What a leucine-rich repeat protein asks of a three-residue-deep helical face

The target is a leucine-rich repeat domain-containing protein from the marine alga Emiliania huxleyi, and the sequence shown may be only one domain of it.

Target sequence: MFRYFFGPEKPPPPPIDPKPWDGNHRLVEVPDGTTHIPRVAFYSKACLQEVTLPSSLVYVGSSSFANCSGLRSITIPDGCSVGKYAFQHCDIRSIVLPAGLKEIRSGTFCGCYRLRKIRLPASLERIQQSAFLWCHDLNHIRLPDGLISIGRSAFAYNNKL

The binder is a 63-residue helical minibinder.

Starting binder sequence: MTKEEKKKEFVKLGKAFLKGDQSVFGELLYVAYQLGLDDIFDEIEDDEGFTEERLAKIFQELN

Structure prediction before any mutation:
Amino acid sequence: MFRYFFGPEKPPPPPIDPKPWDGNHRLVEVPDGTTHIPRVAFYSKACLQEVTLPSSLVYVGSSSFANCSGLRSITIPDGCSVGKYAFQHCDIRSIVLPAGLKEIRSGTFCGCYRLRKIRLPASLERIQQSAFLWCHDLNHIRLPDGLISIGRSAFAYNNKL
Amino acid sequence: MTKEEKKKEFVKLGKAFLKGDQSVFGELLYVAYQLGLDDIFDEIEDDEGFTEERLAKIFQELN
């Protein structure tokens, strides 16, 4: 009975230091060797503007950067998966998605009002429910050839598409 | 927020989520974290086992 309540078997291996972030810093560097950003780790950290993610990272937790209203750009390392609503209501204008990403999970960019363009990796197969809901400025998106499904409301309220 | 305010907020958000309002997902997880309810994260995220009955039982346990 260890399988699920220990988690995801994705424990943060070296602890992120500082711990679940409680600071008001504008810039954060996640330490080398970190493999997981925990769920809600940077939830609603409006002062956060820049985050450097290490190449060791394999998971960005659900809602981990939700409501980071000052976060304008982020690069997700290759081989990293991204949880539901991870960047909900961020000020993202530029994002680099990992090569090999198979899906954009529910709500990942919901409410990214300033996101104008995004390059979807060729590997992408699924765009889940609400993934780009309320991306009001999104005016160009090229769907990759391997895309299998687009979930409910994935592009709703994107008036410039 | 006081602990009592967080408990009320958790129930409000949980009810909204169960009625289908997915936009409260992150706030629901966050307030659950603040209340030490880490054990229900996967129930909420995987949409399995987090029910009105479960929510009522959790609220009762918090008091």

Every structure and every binding outcome in this talk is computed, not measured, and any of them could be wrong.

Let's look at the site first. It is built from target loops and has three kinds of surface. There is positive charge at R39 and K84. There are greasy and aromatic patches around V40, Y43 and Y85, with C110, L133 and W134 further along. Between them lie small polar residues such as S62, S63 and Q88. The binder meets this surface with helices 2 and 3. On helix 2, F25 rests against S62, K84 and Y85, L29 covers V40, Y30 touches V40 and Y43, and Y33 leans on P20, while the backbone of S23 hydrogen-bonds to Q88. On helix 3, F41 lies against R39, and D42 and E45 both form salt bridges with that same arginine. E45 also hydrogen-bonds to S62, and its backbone hydrogen-bonds to K84.

In each round, swaps are made on the incumbent, the best design so far. Before each outcome, try guessing it from the chemistry.

1. Incorporating L29M, F41N, D42Y and E45Q is predicted to reduce affinity, by a large margin. The model finds no placement it trusts for the new side chains, so we can only reason from what is replaced. In the incumbent, D42 and E45 both pair with the target's R39. Tyrosine and glutamine carry no negative charge, so losing both partners for that arginine probably hurts, though four swaps together hide each one's share. The starting design stays the incumbent.

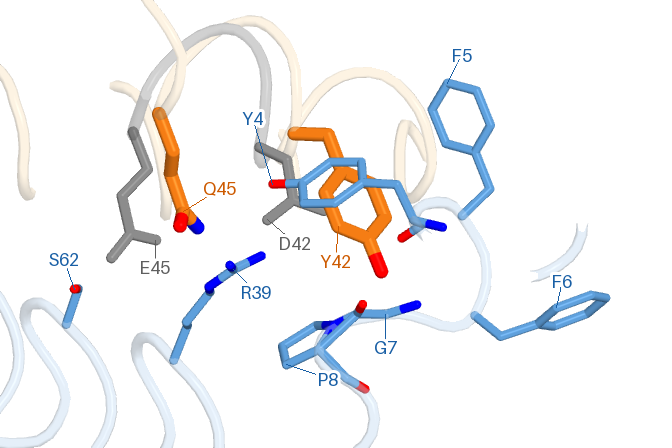
Close-up of E45Q and D42Y laid onto the earlier design's pose, with the old side chains in gray, the new ones in orange and target residues, including R39 and S62, in blue. Only one of the repeated predictions is pictured each time, with dashes for its possible hydrogen bonds; some don't hold up in repeat predictions, and the text doesn't count them.

2. It is S23M with D46Y that is being evaluated, and the resulting binder is predicted to be tighter than the incumbent. Residue 23, on helix 2, keeps its backbone hydrogen bond to the target's Q88. Its serine side chain has little to offer a greasy surface, whereas methionine now reaches C110, L133 and W134. That added hydrophobic contact is the likely reason, since residue 46 on helix 3 has no steady target contact before or after. Both swaps carry forward.

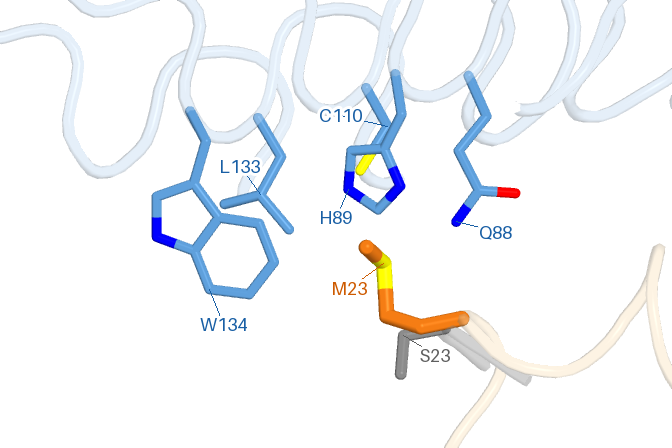
Close-up of S23M, with target residues Q88, H89, C110, L133 and W134.

3. The E27N, Y33L, F41M and E45R variant's predicted affinity for the target decreases, and steeply. Again no reliable pose emerges. E27 only grazes Y43 in the incumbent, Y33 leans on P20, and F41 covers R39. The most striking change is at 45, where an acid paired with the target's R39 becomes another arginine. Like charges repel, which may account for part of the loss, but the round cannot separate the four swaps. The incumbent stands.

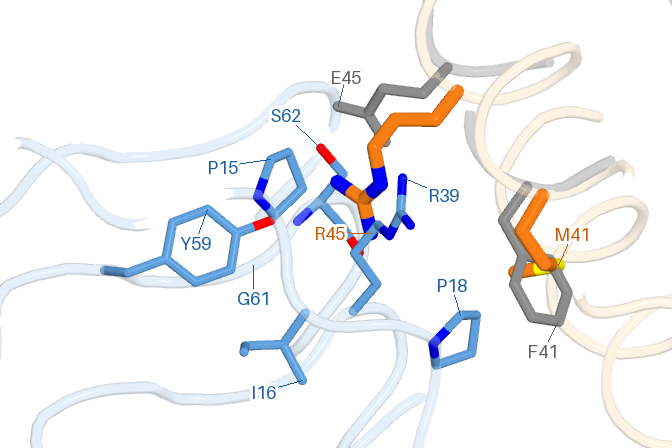
Close-up of E45R and F41M laid onto the earlier design's pose, with target residues including R39, Y59 and S62.

4. Incorporating Q22N and E45D is predicted to reduce affinity, again by a lot. Both swaps shorten a side chain by one carbon and keep its chemical character. Q22, on helix 2, has only fleeting contact with Y85 and Q129, while E45 holds R39, S62 and K84. The variant has no trustworthy pose, and the contacts don't explain so large a drop, because aspartate could in principle still pair with R39. Neither swap is kept.

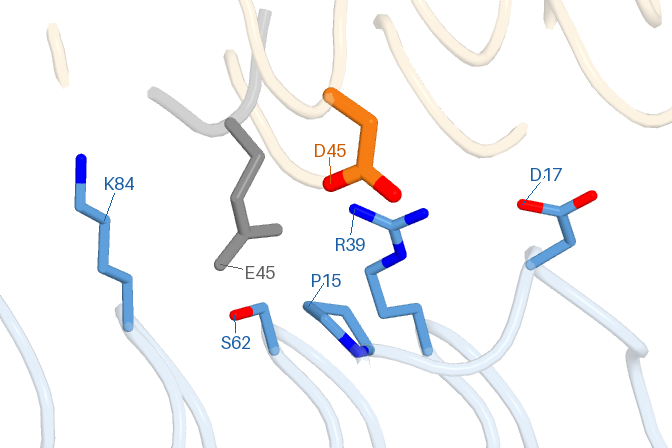
Close-up of E45D laid onto the earlier design's pose, with target residues including R39, S62 and K84.

5. It is D42N with Y46D that is being evaluated, and the resulting binder is predicted to be looser than the incumbent. Here the pose holds, so we can compare contacts. On helix 3, D42's salt bridge with the target's R39 becomes a plain hydrogen bond from N42. Residue 46 goes from no steady contact to a light brush with K84. Losing the negative charge opposite R39 is the probable cost, though the change at 46 comes along with it. The incumbent keeps D42 and Y46.

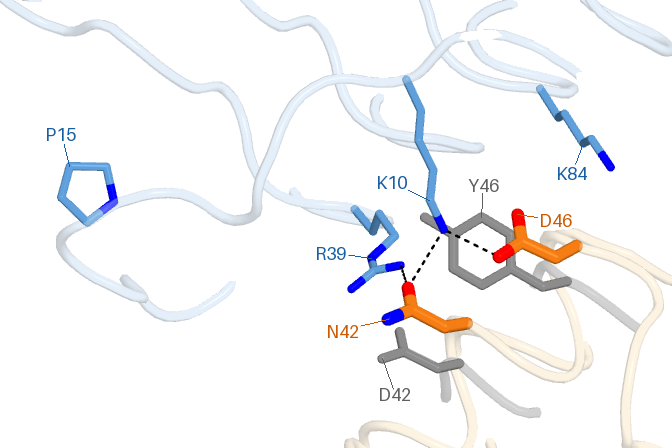
Close-up of D42N and Y46D, with target residues K10, P15, R39 and K84.

6. The Q22N, G26A, F41M and E45D variant's predicted affinity for the target increases. Two of these swaps failed together in round 4; now they arrive with two more. On helix 2, N22 gains a backbone hydrogen bond to Y85, and A26 settles against Y43, which glycine only grazed. On helix 3, M41 still covers R39 and adds a backbone hydrogen bond to it, while D45 keeps all of E45's contacts. L29 and Y33 also reach more of the target, though M23 loses W134. More contact overall fits the gain, but no single swap can claim it. All four carry forward.

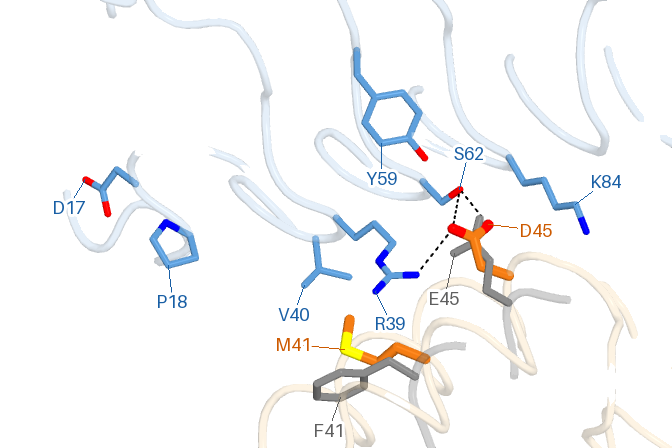
Close-up of E45D and F41M, with target residues including R39, V40, S62 and K84.

7. Incorporating A26G and K57E is predicted not to alter affinity appreciably. Residue 26 returns to glycine and drops back to glancing contacts around Y43, and N22's backbone hydrogen bond to Y85 disappears. Residue 57, on helix 4, has no steady target contact either way. Alanine's extra methyl group is small, so its contribution may be small too. The incumbent keeps A26 and K57.

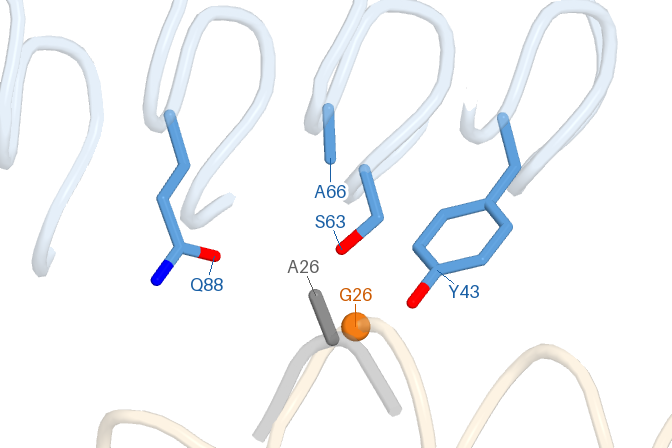
Close-up of A26G, with target residues Y43, S63, A66 and Q88.

8. It is A26E with D45Q that is being evaluated, and the resulting binder is predicted to be far looser than the incumbent. No dependable pose comes back. A26 is a small residue against the target's Y43, and glutamate is both bulkier and charged. D45 is the residue that pairs with R39, and glutamine cannot supply its charge. Either change could plausibly hurt, and the round doesn't divide the blame. Nothing is carried forward.

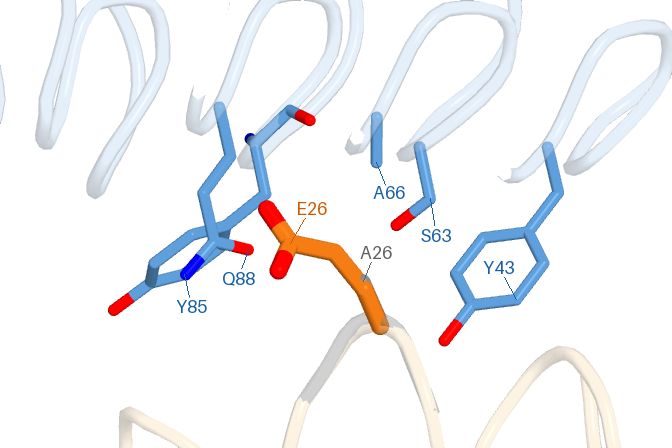
Close-up of A26E laid onto the earlier design's pose, with target residues Y43, S63, A66, Y85 and Q88.

9. The F25W and E48N variant's predicted affinity for the target decreases, by a large margin. F25, on helix 2, sits against S62, K84 and Y85. Tryptophan is also aromatic but larger, so lack of room is a reasonable suspicion, though without a confident pose it stays a suspicion. E48, in the loop after helix 3, only skims P8, so it has less to lose. The incumbent retains F25 and E48.

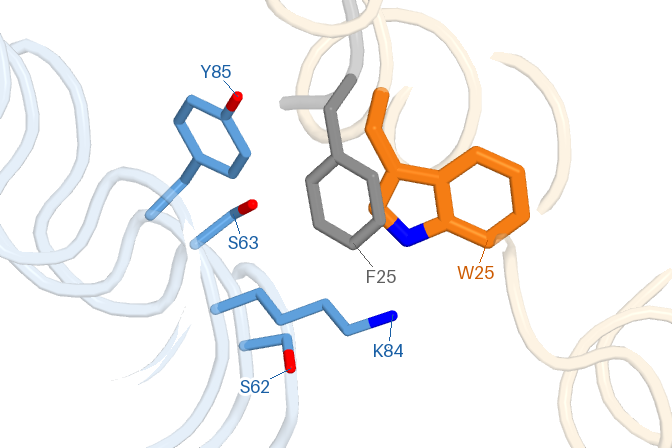
Close-up of F25W laid onto the earlier design's pose, with target residues S62, S63, K84 and Y85.

10. Incorporating L29I and Y46H is predicted to reduce affinity. The whole binder shifts on the target. On helix 2, L29 touches R39, V40 and S62, but I29 keeps only V40. On helix 3, Y46 has been resting on K10 and P11, and H46 merely brushes K84. M41 also loses its backbone hydrogen bond to R39. The reduced contact fits the weaker prediction, and isoleucine's different shape may contribute, but both swaps are in play. The incumbent is unchanged.

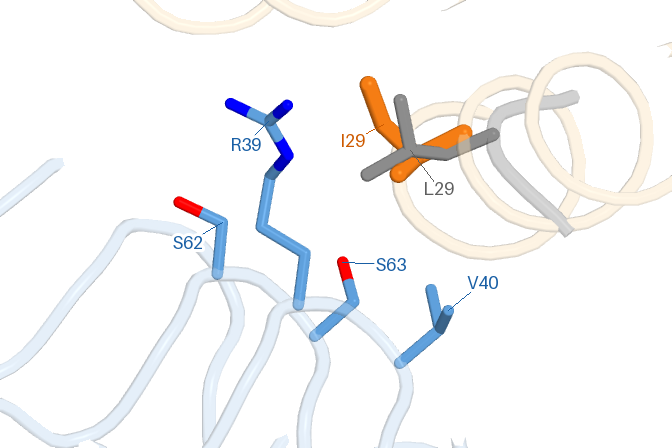
Close-up of L29I, with target residues R39, V40, S62 and S63.

11. It is Y33K with I40V that is being evaluated, and the resulting binder is predicted to be tighter than the incumbent. On helix 2, Y33 lies against the target's P20 and V40; K33 gives up P20 and keeps V40. The binder's own residue 40, on helix 3, has no steady target contact before or after. Elsewhere, M23 regains W134. That recovered contact may help, but the direct contacts at 33 don't explain the gain, since they shrink. Both swaps carry forward.

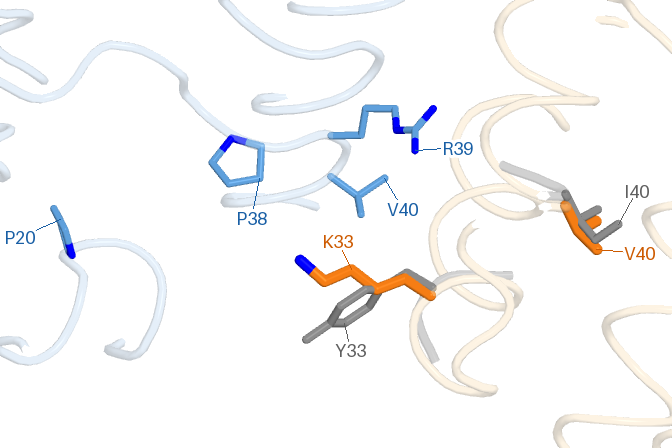
Close-up of Y33K and I40V, with target residues P20, P38, R39 and V40.

12. The E27V, L29F, Y30L and I44Y variant's predicted affinity for the target decreases sharply. Three of the swaps fall on helix 2 and one on helix 3, and the model has no firm placement for the result. In the incumbent, L29 covers V40 and S62, and Y30 covers V40 and Y43, while E27 and I44 make only marginal contact. Placing a bulkier ring at 29 and removing one at 30 alters both neighbors at V40 at once, which may be too much for that patch. The incumbent remains.

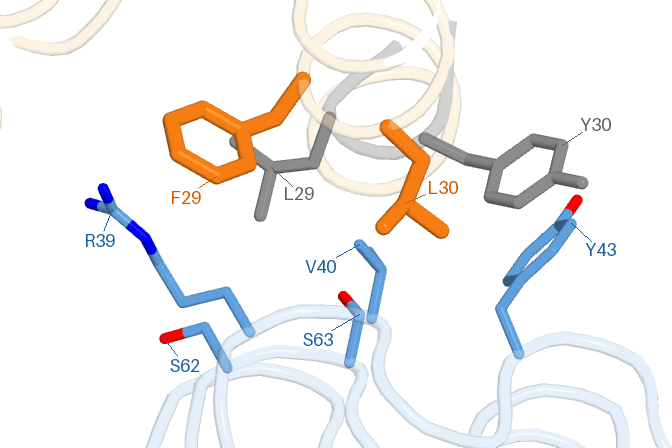
Close-up of L29F and Y30L laid onto the earlier design's pose, with target residues R39, V40, Y43, S62 and S63.

13. Incorporating M41R and I44R is predicted to reduce affinity, and heavily. Both residues are on helix 3. M41 lies against the target's R39, and I44 lightly touches K84. Each swap therefore brings a positive charge toward a positive residue, and repulsion is the likely trouble. The pose is too uncertain to show it directly. The incumbent keeps M41 and I44.

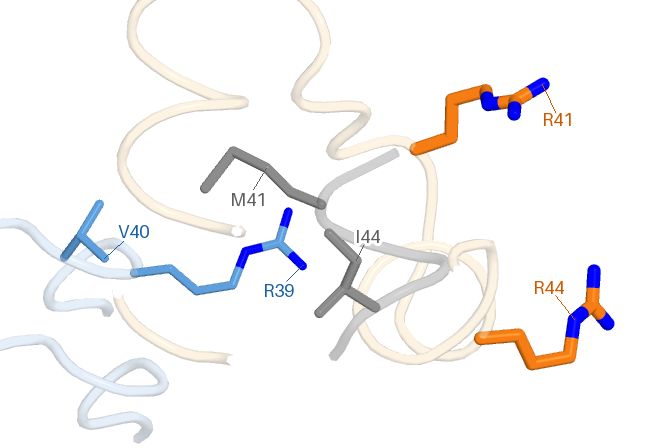
Close-up of M41R and I44R laid onto the earlier design's pose, with target residues R39 and V40.

14. It is F25W with A26Y that is being evaluated, and the resulting binder is predicted to be much looser than the incumbent. These neighbors on helix 2 face S62, K84 and Y85 from position 25, and Y43 from position 26. Both become considerably larger, and no confident pose survives. Crowding is the simplest inference, but the pair cannot tell us which residue matters more. Neither swap is kept.

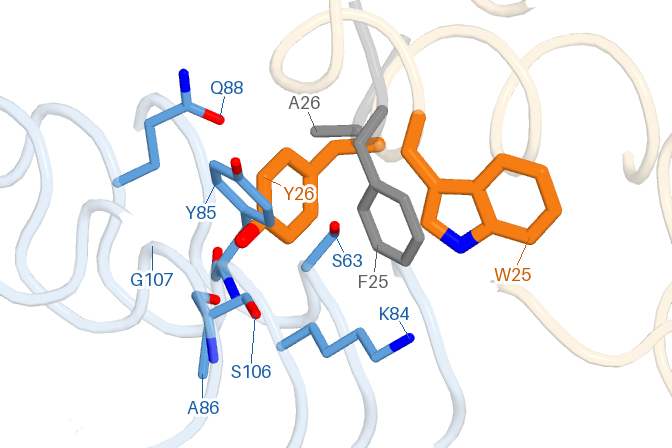
Close-up of A26Y and F25W laid onto the earlier design's pose, with target residues including S63, K84, Y85 and Q88.

15. The F25Y, A26L, D42Y and D45E variant's predicted affinity for the target decreases by a large margin. On helix 2, tyrosine adds a polar hydroxyl to F25's ring, and leucine enlarges A26. On helix 3, D42 loses its charge, while D45 keeps its charge on a longer side chain. The model can't place the variant with confidence. Losing D42's salt bridge with R39 is a plausible part of the cost, but four swaps leave the rest open. The incumbent stands.

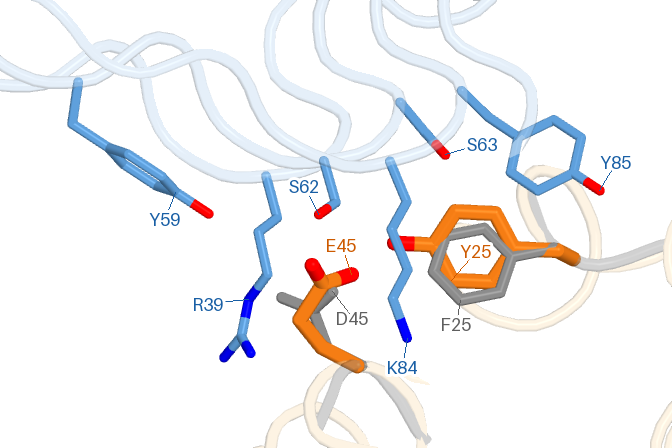
Close-up of D45E and F25Y laid onto the earlier design's pose, with target residues including R39, S62, K84 and Y85.

16. Incorporating E27S, Y30F, D38N and D45S is predicted to reduce affinity, once more by a lot. D45 is the busiest of the four, with its salt bridge to R39, its hydrogen bond to S62 and its backbone hydrogen bond to K84. Serine is neutral, so it cannot replace that salt bridge, and this may be a major loss. Y30 contacts V40 and Y43, while E27 and D38 have only slight contact with Y43 and R39. With no reliable pose, their shares stay unknown. All four swaps are dropped.

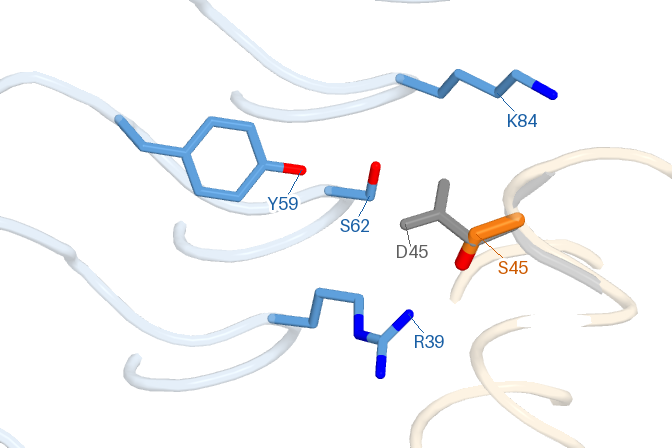
Close-up of D45S laid onto the earlier design's pose, with target residues R39, Y59, S62 and K84.

17. It is F25Y with D45N that is being evaluated, and the resulting binder is predicted to be far looser than the incumbent. This time the pose is clear enough to read. Y25 keeps K84 and Y85 but loses S62. N45 keeps the hydrogen bonds to S62 and K84 but loses its contact and salt bridge with R39. The binder's D47 picks up a salt bridge with K84, which evidently doesn't make up the difference in the prediction. The missing charge opposite R39 is a likely cause, with F25Y as a possible partner. The incumbent is retained.

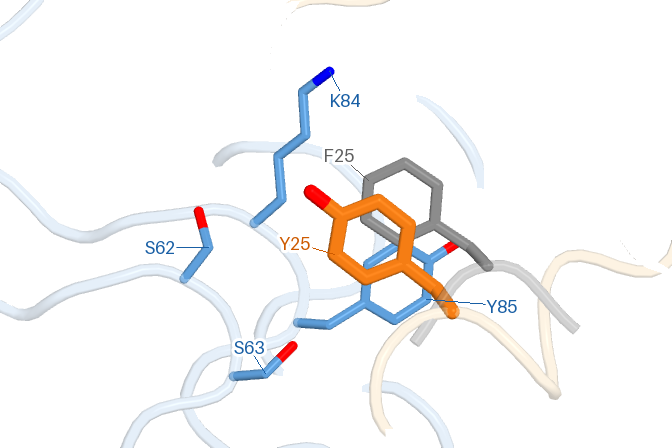
Close-up of F25Y, with target residues S62, S63, K84 and Y85.

18. The Y30V and M41E variant's predicted affinity for the target decreases. On helix 2, V30 still touches V40 and Y43, though with a smaller side chain than tyrosine's. On helix 3, E41 trades M41's contact with R39 for a salt bridge, and nearby L29 loses S62. So a new salt bridge to R39 isn't enough here. Perhaps the smaller hydrophobic surface at 30 outweighs it, but the two swaps aren't separated. The incumbent keeps Y30 and M41.

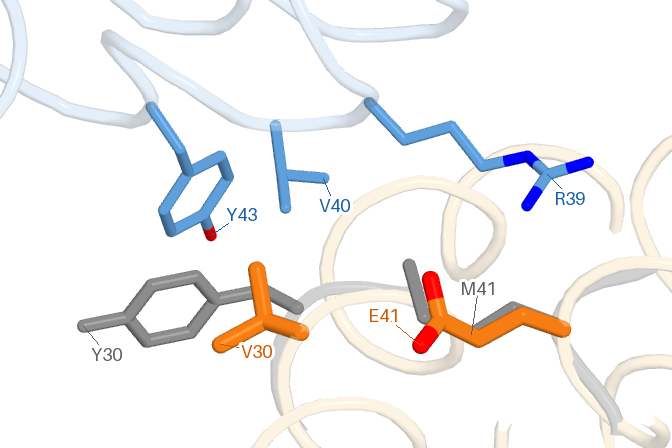
Close-up of Y30V and M41E, with target residues R39, V40 and Y43.

19. Incorporating F25Y and D42F is predicted to reduce affinity by a large margin. Y25 again holds K84 and Y85 without S62. On helix 3, D42's salt bridge with R39 is gone, and F42 just brushes P13. D47 again gains a salt bridge with K84, without rescuing the prediction. Replacing an acid with a greasy ring opposite an arginine is the probable weakness, though F25Y may share in it. Neither swap carries forward.

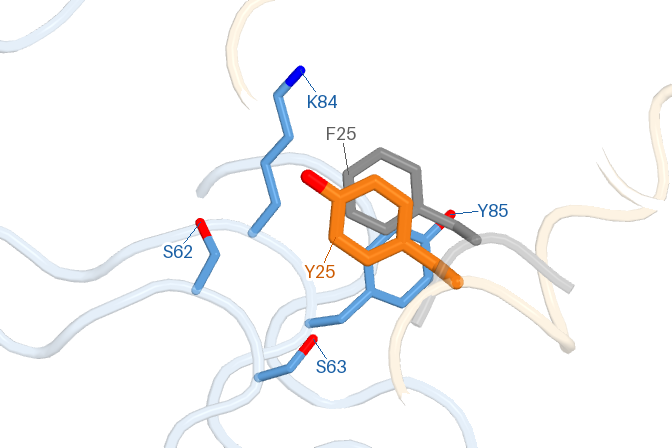
Close-up of F25Y, with target residues S62, S63, K84 and Y85.

That was the last round. The overall best is the incumbent from round 11, which carries Q22N, S23M, G26A, Y33K, I40V, F41M, E45D and D46Y. It is predicted to bind far more tightly than the starting design, and its modelled interface is confident.

Final binder sequence: MTKEEKKKEFVKLGKAFLKGDNMVFAELLYVAKQLGLDDVMDEIDYDEGFTEERLAKIFQELN

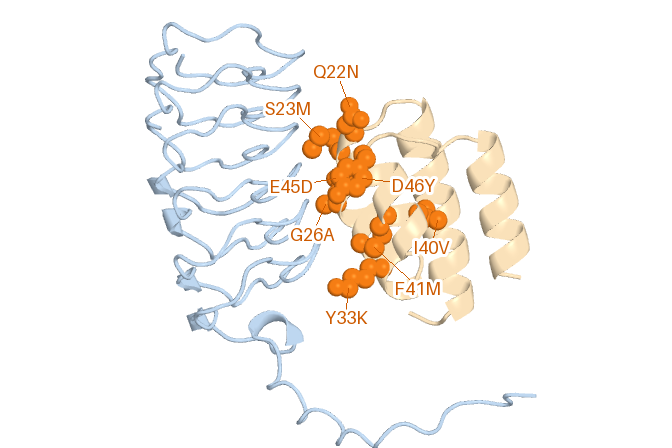
The whole final complex, with the target in pale blue, the binder in pale orange and the side chains that differ from the start as orange spheres.

So what does this target want? The predictions favor negative charge on helix 3 facing R39. D42 and D45 supply it, and every swap that neutralizes or reverses either one comes out worse, though always in company. Length at 45 is less clear: aspartate fails in one combination and succeeds in another, and going back to glutamate fails alongside three other swaps. Position 41 suits methionine against R39 in the final design; arginine and glutamate there both belong to losing pairs.

On helix 2, the predictions favor a hydrophobic face. Phenylalanine at 25 is the safest choice, since every tryptophan or tyrosine variant falls far behind, even if no round tests 25 alone. Leucine at 29 and tyrosine at 30 cover the V40 and Y43 patch, and none of their replacements is part of a gain. Position 26 should stay small: alanine and glycine rank about the same, while larger residues appear only in failures. Methionine at 23 reaches the greasy area near C110 and W134. Lysine at 33 is part of a gain that its own contacts don't explain, so hold that lesson loosely.

What should you avoid? Avoid positive charge near R39 and K84, bulk at 26, and trading away the acids at 42 and 45. And because nearly every round mixes swaps, treat these as leanings to test one residue at a time.